# Tuning an antibody against ribosomal protein bL21

The surface of bL21 covered by this antibody Fv consisted of several β-strands and their adjoining loops, where exposed backbone and hydrophobic side chains lay among acidic residues and lysines. The target is a protein of the bacterial large ribosomal subunit.

Target sequence: MFAVVDLGGSQIRVEEGDRVRVNTIAGEPGDKVTLDNVLLVGQDGDTKIGTPKVEGAAVEASILDHGKAKKIRVFKMKRRKGYRRTNGHRQPYTELQIDKISA

Starting design: VH: QVQLVQSGAEVKKPGASVKVSCKASGYDFTRHNIHWVRQAPGQGLEWMGRIDPDYGIIKYAPRLQDRVTMTRDTSTSTVYMELSSLRSEDTAVYYCARITMGVTGDLDYKDYWGQGTTVTVSS VL: DVVMTQSPLSLPVTLGQPASISCKSSQSLVHPYSGTQLNWFQQRPGQSPRRLIYKVSNRDSGVPDRFSGSGSGTDFTLKISRVEAEDVGVYYCMQMHQAPYTFGQGTRLEIK

Folding the sequences together gives this model.
Amino acid sequence: MFAVVDLGGSQIRVEEGDRVRVNTIAGEPGDKVTLDNVLLVGQDGDTKIGTPKVEGAAVEASILDHGKAKKIRVFKMKRRKGYRRTNGHRQPYTELQIDKISA
Amino acid sequence: QVQLVQSGAEVKKPGASVKVSCKASGYDFTRHNIHWVRQAPGQGLEWMGRIDPDYGIIKYAPRLQDRVTMTRDTSTSTVYMELSSLRSEDTAVYYCARITMGVTGDLDYKDYWGQGTTVTVSS
Amino acid sequence: DVVMTQSPLSLPVTLGQPASISCKSSQSLVHPYSGTQLNWFQQRPGQSPRRLIYKVSNRDSGVPDRFSGSGSGTDFTLKISRVEAEDVGVYYCMQMHQAPYTFGQGTRLEIK
């Protein structure tokens, strides 16, 4: 069984036991959280499609950690001679353990 | 018939330790966190911390982290809170509570609280 | 720590009249990808607390519809449209946005 959940404007496909990185959510490592904005559930070739969400479906997850992704280099070029600057950006994330999908 | 049943009242002297138990029933013990909250006489509620009974991950309130220990026993569906180096200001009712967090949508699980355990710290 | 400040701390109300309790946080509880983790609890005399409202405005199962929550950012309100005798007790807001999770001081609701 898999589910597609909408979390922070991103859609992620999850199965029980998955460890996924998502955009940062509230809470602390060890908090159990419920994701009930389930757009789709697939099992054994059958698919339930939400209108817009699948009623009664939920994903139970645990927060494992909060972190920041690797830096993304952003180059800025100025018309000054020899000037070059790189700005680092690290996207915040939450790592979730997917404990159970209920459909 | 979710239930949280706590151990009985305790009277302790300053400097001692107390260990309060909270036995859960009527649900899958590993699927919900247990929080500890205390209430001094005539005062408000103070969050002490919470334990994830599945993964054993604990968050303590910083004010108490050097004196509080939380443990669980999954075979008996029981969580424990131990507070050491007791002071008179630790006199309170201690609650365990199942409180969950819904992140998306409107679904959240109902909270359940133990009956409370009175701990009295006196000379 | 996020400090939660309630007002009033004492609220005498006539039966059948509305009641309103304010809760203010020391920092915004807005999160771009989570609901606002602001809860309301009721503690009746001699009883354990129970949650009434989660995520600002959602009533828990079995909570009468005379209870409603509202607010955003740092300012939140619990309203009771018509106070009944069974509503006597202390009401707490609680944030679960950031550890340590914290409660307001409590508002004692009494019937005049």

All structures and effects were computed, by comparing predicted interfaces, and none was measured. Binder residues carry H: for the heavy chain or L: for the light chain, while target residues have no prefix. Numbering is sequential along each chain.

## 1. H:Gly102→Pro, H:Gly105→Glu and L:His31→Tyr

In CDR-H3, H:Gly102 grazed Thr34 and the H:Gly105 backbone hydrogen-bonded to Asp36. In CDR-L1, L:His31 lay against Thr24, Ile25 and Ala26. Predicted affinity decreased, and the starting design was retained. No reliable pose emerged to show which mutation was responsible.

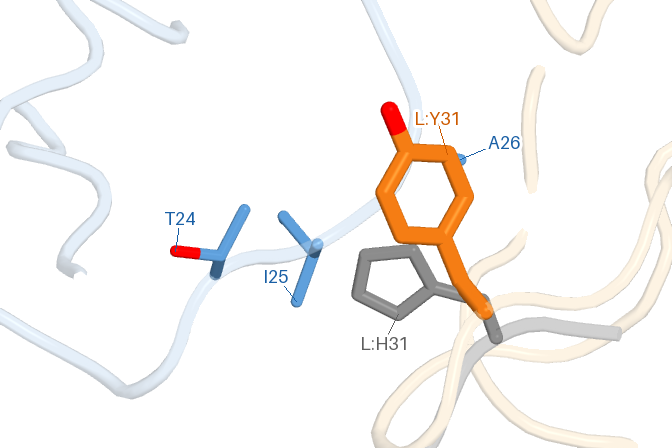
L:His31→Tyr beside Thr24, Ile25 and Ala26, with the old side chain gray, the new one orange and target residues blue. The close-ups each come from a single predicted structure, whose polar contacts are dashed; only those that persist from model to model count as bonds in the text.

## 2. H:Gly102→Leu and H:Leu107→Glu

This variant enlarged the glycine near Thr34 and replaced H:Leu107, which touched Thr34 and Asp36. The predicted effect was about neutral, and neither mutation was kept. H:Leu102 packed against Thr34, while H:Glu107 preserved a backbone hydrogen bond to Asp36 but brought negative charge near Asp36 and Glu55. Repulsion may have offset the added packing.

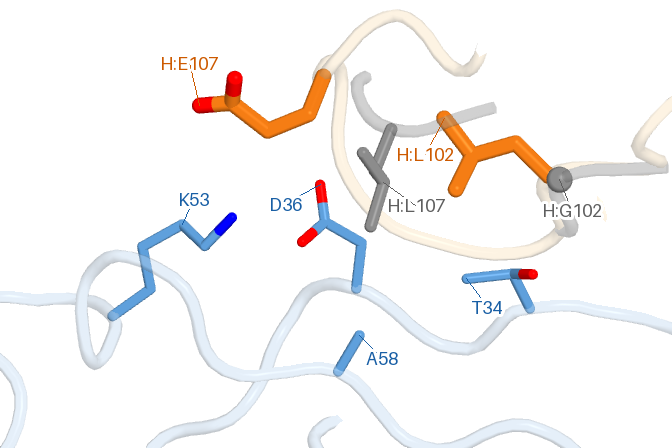
H:Leu107→Glu and H:Gly102→Leu with Thr34, Asp36, Lys53 and Ala58.

## 3. H:Arg50→Leu and H:Tyr55→Arg

In CDR-H2, H:Arg50 formed a salt bridge with Asp31 and a hydrogen bond to the Pro29 backbone. H:Tyr55 touched Ser62 and hydrogen-bonded to Asp99. The modelled interaction got stronger, making this the best design so far.

H:Leu50 touched only Gly30. H:Arg55, although near the positive Lys32, formed a salt bridge with Asp99, hydrogen-bonded to Ser62 and reached Leu64 and Gln97. These gains plausibly outweighed the lost bridge, but neither mutation was tested alone.

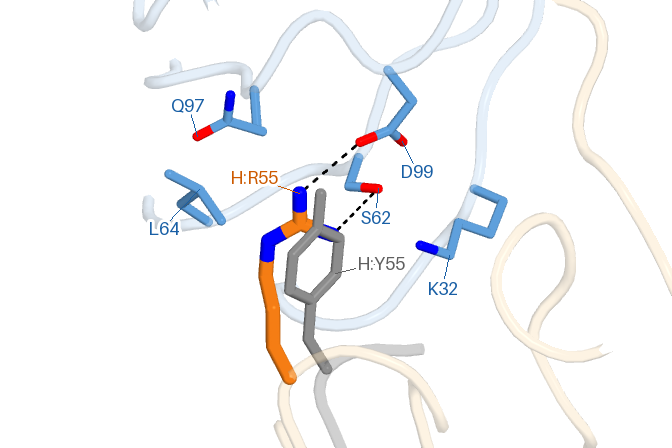
H:Tyr55→Arg among Lys32, Ser62, Leu64, Gln97 and Asp99.

## 4. H:Leu50→Arg, H:Gly102→Leu and H:Tyr109→Arg

H:Leu50 rested on Gly30, H:Gly102 lay near Thr34, and H:Tyr109 in CDR-H3 hydrogen-bonded to Glu60. Predicted affinity was essentially unchanged, so the variant was set aside. H:Arg50 recovered the Asp31 salt bridge and H:Leu102 met Thr34 and Asp36, but H:Arg109 hardly reached the target. Losing the tyrosine's contacts may have cancelled the gains.

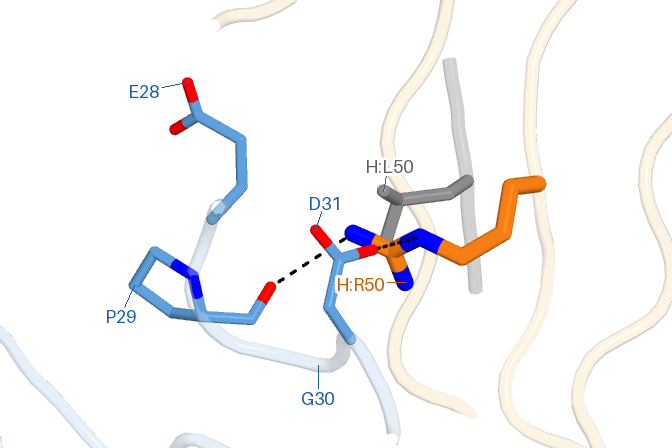
H:Leu50→Arg beside Glu28, Pro29, Gly30 and Asp31.

## 5. H:Arg31→Gln and H:Val103→Tyr

H:Arg31 in CDR-H1 contacted Asp99 and Lys100. H:Val103 in CDR-H3 nestled against Ile25, Val33 and Leu35, pairing its backbone with that of Thr34. The predicted effect was strongly negative, and both mutations were dropped. The antibody could not be placed with confidence. Tyrosine may have been too bulky for the valine's niche, though removing the arginine could also have mattered.

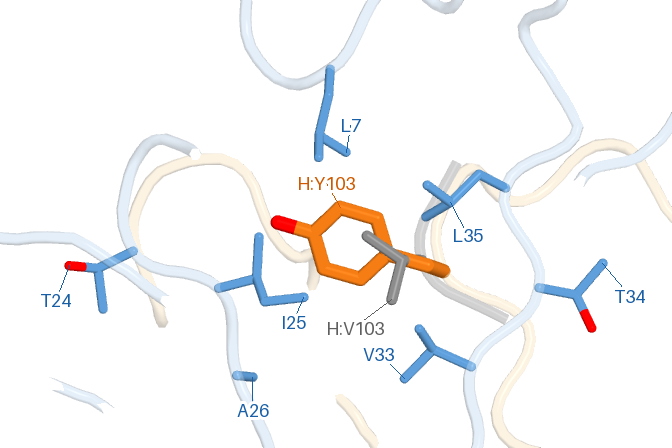
H:Val103→Tyr with Leu7, Ile25, Val33, Thr34 and Leu35.

## 6. H:Ile51→Leu, H:Thr104→Lys and H:Leu107→Ser

H:Ile51 in CDR-H2 had no consistent target contact. In CDR-H3, H:Thr104 touched Leu7 and hydrogen-bonded to the backbone of Asp36 and Asn37, while H:Leu107 covered Thr34 and Asp36. The modelled interaction became much weaker, and the variant was discarded. No dependable pose was found. A long lysine might not reproduce threonine's close hydrogen bonds, but its role was not isolated here.

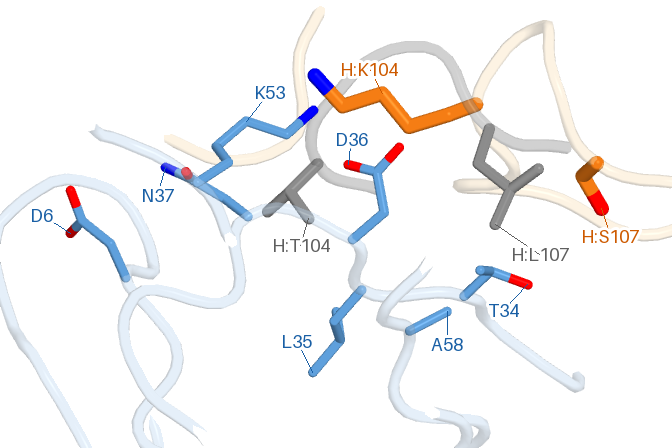
H:Thr104→Lys and H:Leu107→Ser overlaid on the earlier design's pose, near Asp6, Thr34, Asp36 and Asn37.

## 7. H:Leu50→Arg, H:Gly102→Leu and H:Leu107→Tyr

H:Leu50 touched Gly30, H:Gly102 skimmed Thr34, and H:Leu107 lay over Thr34 and Asp36. Predicted affinity increased, and these mutations joined H:Arg55 in the best design so far.

H:Arg50 again engaged Asp31 and Pro29, H:Leu102 packed against Thr34, and H:Tyr107 kept the packing and backbone hydrogen bond at Asp36. Variant 4 shared the first two mutations, so the difference presumably came from adding H:Tyr107, keeping H:Tyr109, or both.

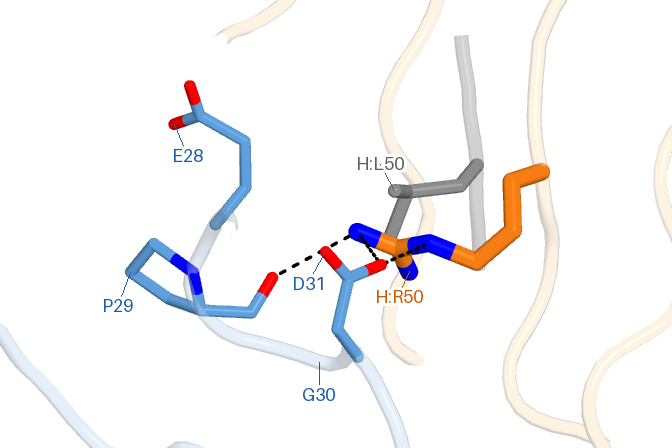
H:Leu50→Arg with the target segment from Glu28 to Asp31.

## 8. H:Gly105→Ser

H:Gly105 now made only glancing contact with Asp36 and Asn37. Serine had a negative predicted effect and was not adopted. It hydrogen-bonded to Asp36, but the neighbouring H:Asp106 backbone lost its own bond to that residue. The loop may have depended on glycine's small size or backbone freedom.

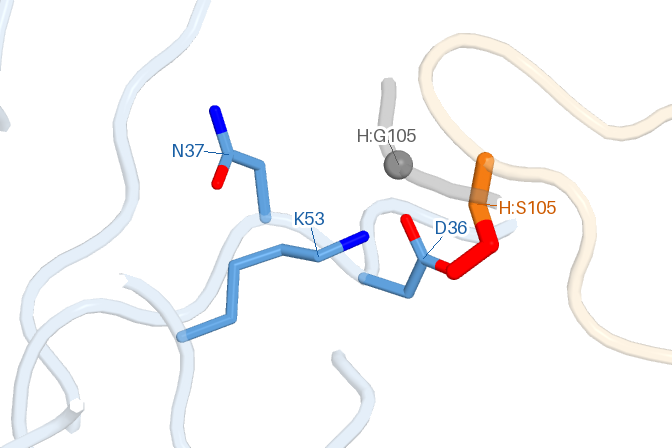
H:Gly105→Ser near Asp36, Asn37 and Lys53.

## 9. H:Gly105→Tyr and L:Tyr33→Asp

The same glycine, beside Asp36 and Asn37, was mutated along with L:Tyr33 of CDR-L1, which rested against Gly8 and Asn23. Predicted affinity decreased sharply, and the pair was rejected. With no trustworthy pose, crowding in CDR-H3 and lost aromatic packing in CDR-L1 both remained possible causes.

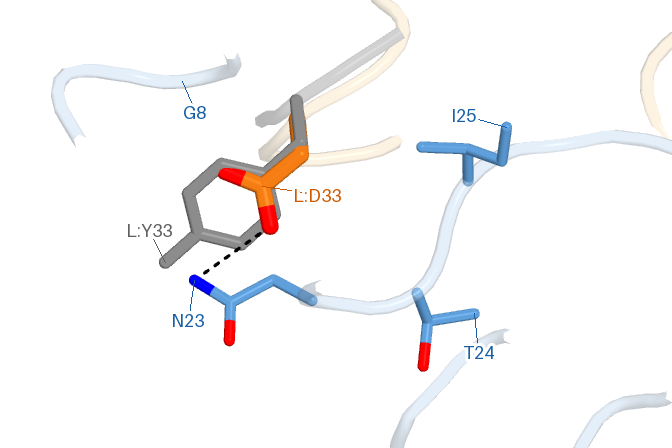
L:Tyr33→Asp beside Gly8, Asn23, Thr24 and Ile25.

## 10. H:Gly105→Thr, L:Ser34→Gly and L:His97→Tyr

H:Gly105 brushed Asp36 and Asn37. L:Ser34 in CDR-L1 hydrogen-bonded to the Ala26 backbone, and L:His97 in CDR-L3 bonded backbone to backbone with Gly27. A far weaker modelled interaction left variant 7 as the best design so far. The binding geometry was uncertain, so any cost of replacing the glycine could not be separated from the light-chain changes.

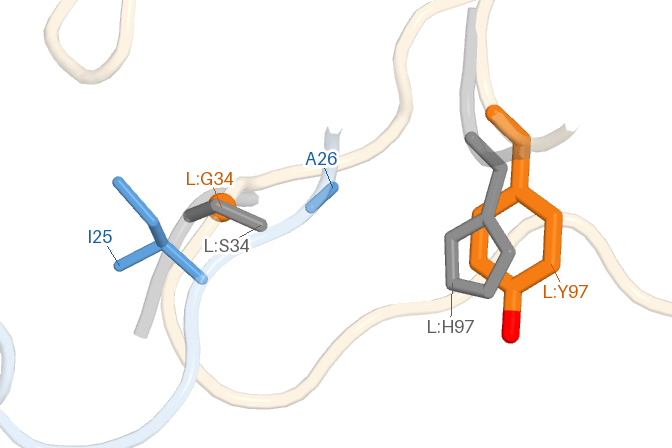
L:Ser34→Gly and L:His97→Tyr with Ile25 and Ala26.

## 11. L:Tyr101→Arg

L:Tyr101 in CDR-L3 lay against Glu28 and Asp31, hydrogen-bonding to Asp31 and the Glu28 backbone. The predicted effect was positive, and the mutation was carried forward.

Arginine formed a salt bridge with Asp31, which was also paired with H:Arg50. Elsewhere, CDR-H1 gained contacts with Asp31, Lys32 and Asp99, while H:Asp106 and H:Tyr107 lost backbone bonds to Asp36. The gain belonged to this mutation alone and probably reflected a better charge match with the acidic patch.

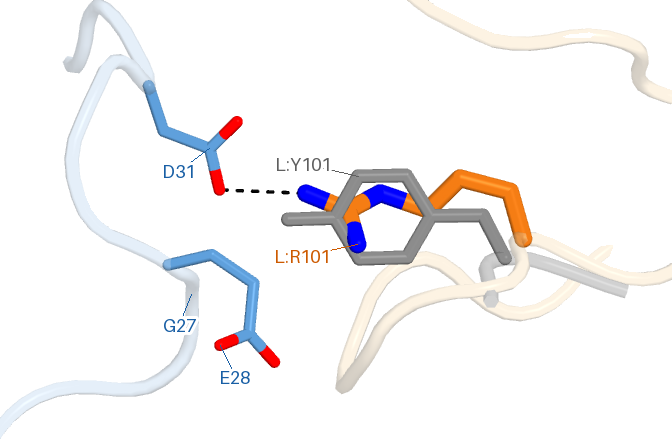
L:Tyr101→Arg near Gly27, Glu28 and Asp31.

## 12. H:Thr104→Lys

H:Thr104, which touched Leu7 and hydrogen-bonded to the backbone of Asp36 and Asn37, was now mutated on its own. A large decrease in predicted affinity followed, so threonine stayed. Lysine only skirted Asp6, Gly8, Asp36 and Asn37, and H:Tyr109 lost its hold on Asp36. Positive charge near acidic residues apparently could not replace a close fit to the backbone.

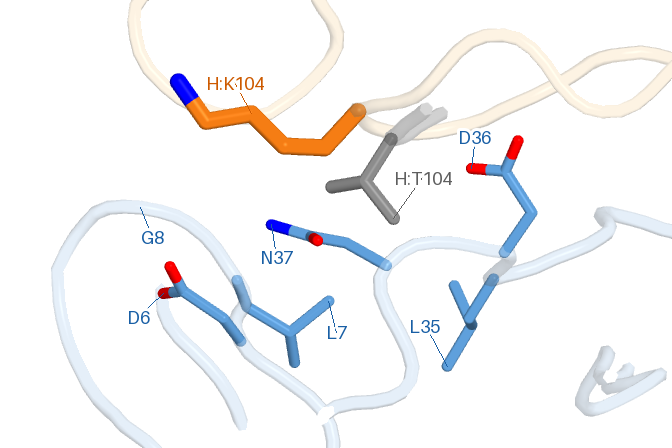
H:Thr104→Lys among Asp6, Leu7, Gly8, Asp36 and Asn37.

## 13. H:Gly105→Leu

Leucine replaced the glycine that lightly touched Asp36 and Asn37. The modelled interaction got much weaker, and glycine was retained. Leucine made little contact with Asp36 or Lys53, and H:Thr104 lost its backbone pairing with Asp36, although other bonds to that residue appeared. As with serine, a side chain here seemed to disturb its neighbours, but the contacts did not fully explain so large a loss.

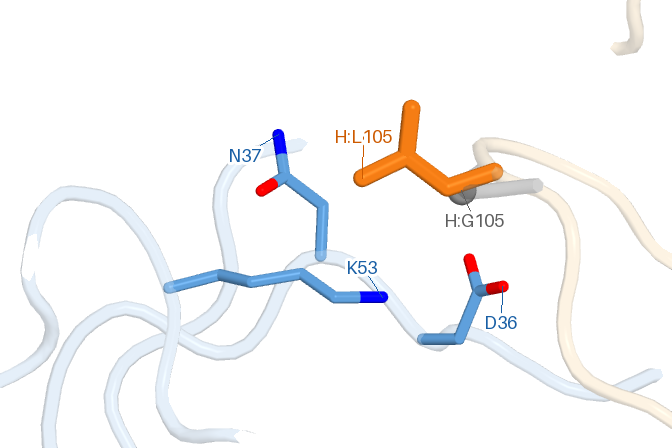
H:Gly105→Leu beside Asp36, Asn37 and Lys53.

## 14. H:Asn33→Tyr, H:Thr100→Phe and H:Met101→Arg

H:Asn33 in CDR-H1 hydrogen-bonded to the backbone of Gly30 and Lys32. In CDR-H3, H:Thr100 scarcely met Thr34, while H:Met101 touched Ala26 and Val33 and paired with the Thr34 backbone. Together the mutations had a large negative predicted effect, and none was kept. The pose was unresolved, but the larger side chains may have overfilled a closely fitted region.

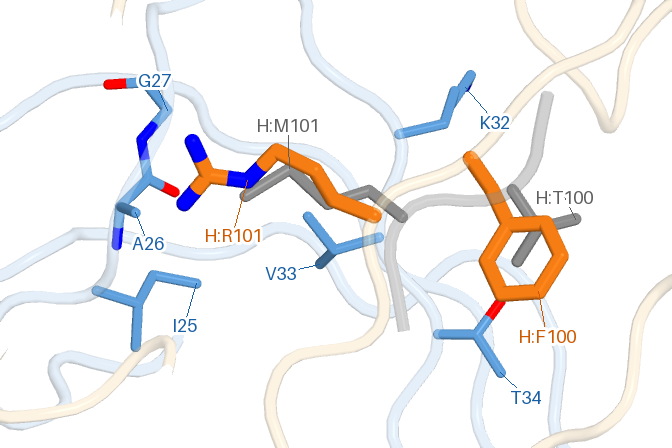
H:Met101→Arg and H:Thr100→Phe overlaid on the earlier design's pose, near Ala26, Lys32, Val33 and Thr34.

## 15. H:Thr104→Ile

Threonine contacted Leu7 and the backbone of Asp36 and Asn37, and isoleucine kept its branched shape without the hydroxyl. Predicted affinity decreased, and the mutation was dropped. Isoleucine packed against Leu7, Ile25, Val33 and Leu35 and made backbone bonds with Thr34 and Asp36. However, threonine's side-chain hydrogen bonds vanished and H:Met101 left Ala26 and Val33, suggesting that the loop had shifted into a less favorable position.

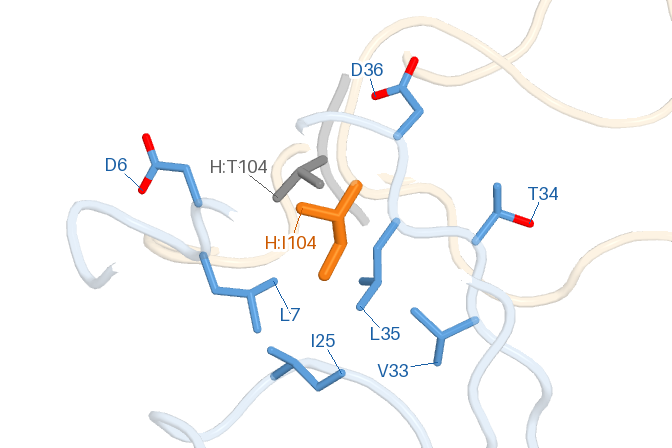
H:Thr104→Ile with Leu7, Ile25, Val33, Leu35 and Asp36.

## The final design and what the predictions favor

Variant 11 was the best overall, with a confidently modelled interface and far higher predicted affinity than the start. It carried H:Tyr55→Arg, H:Gly102→Leu, H:Leu107→Tyr and L:Tyr101→Arg.

Final design: VH: QVQLVQSGAEVKKPGASVKVSCKASGYDFTRHNIHWVRQAPGQGLEWMGRIDPDRGIIKYAPRLQDRVTMTRDTSTSTVYMELSSLRSEDTAVYYCARITMLVTGDYDYKDYWGQGTTVTVSS VL: DVVMTQSPLSLPVTLGQPASISCKSSQSLVHPYSGTQLNWFQQRPGQSPRRLIYKVSNRDSGVPDRFSGSGSGTDFTLKISRVEAEDVGVYYCMQMHQAPRTFGQGTRLEIK

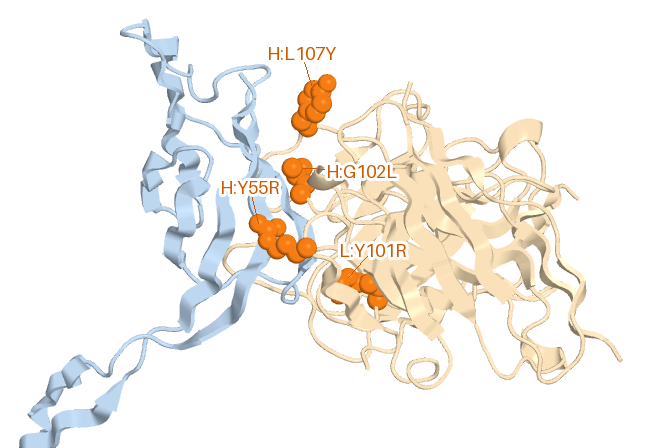
The final complex, with the target pale blue, the binder pale orange and side chains that differ from the start as orange spheres.

The predictions favored a CDR-H3 whose backbone paired with Thr34 and Asp36, supported by hydrophobic side chains at H:Met101 and H:Val103. Single mutations argued for a small, hydroxyl-bearing residue at H:Thr104 and no side chain at H:Gly105. H:Leu102 and H:Tyr109 covered Thr34, whereas H:Tyr107 ended without a steady contact and its contribution remained unclear.

Around this core, the favored design matched charges: H:Arg50 and L:Arg101 with Asp31, H:Arg55 with Asp99, and H:Asp52 and H:Asp54 with Lys32. Small polar residues at H:Asn33 and L:Ser34 bonded to exposed target backbone.

The clearest changes to avoid were adding a side chain at H:Gly105 and exchanging H:Thr104 for lysine or isoleucine. Bulkier residues at H:Val103, H:Asn33 or H:Met101, and loss of the L:Tyr33 ring, were also suspect, though tested only in combination. Added positive charge was favored where it reached a carboxylate and left the CDR-H3 backbone pairing intact.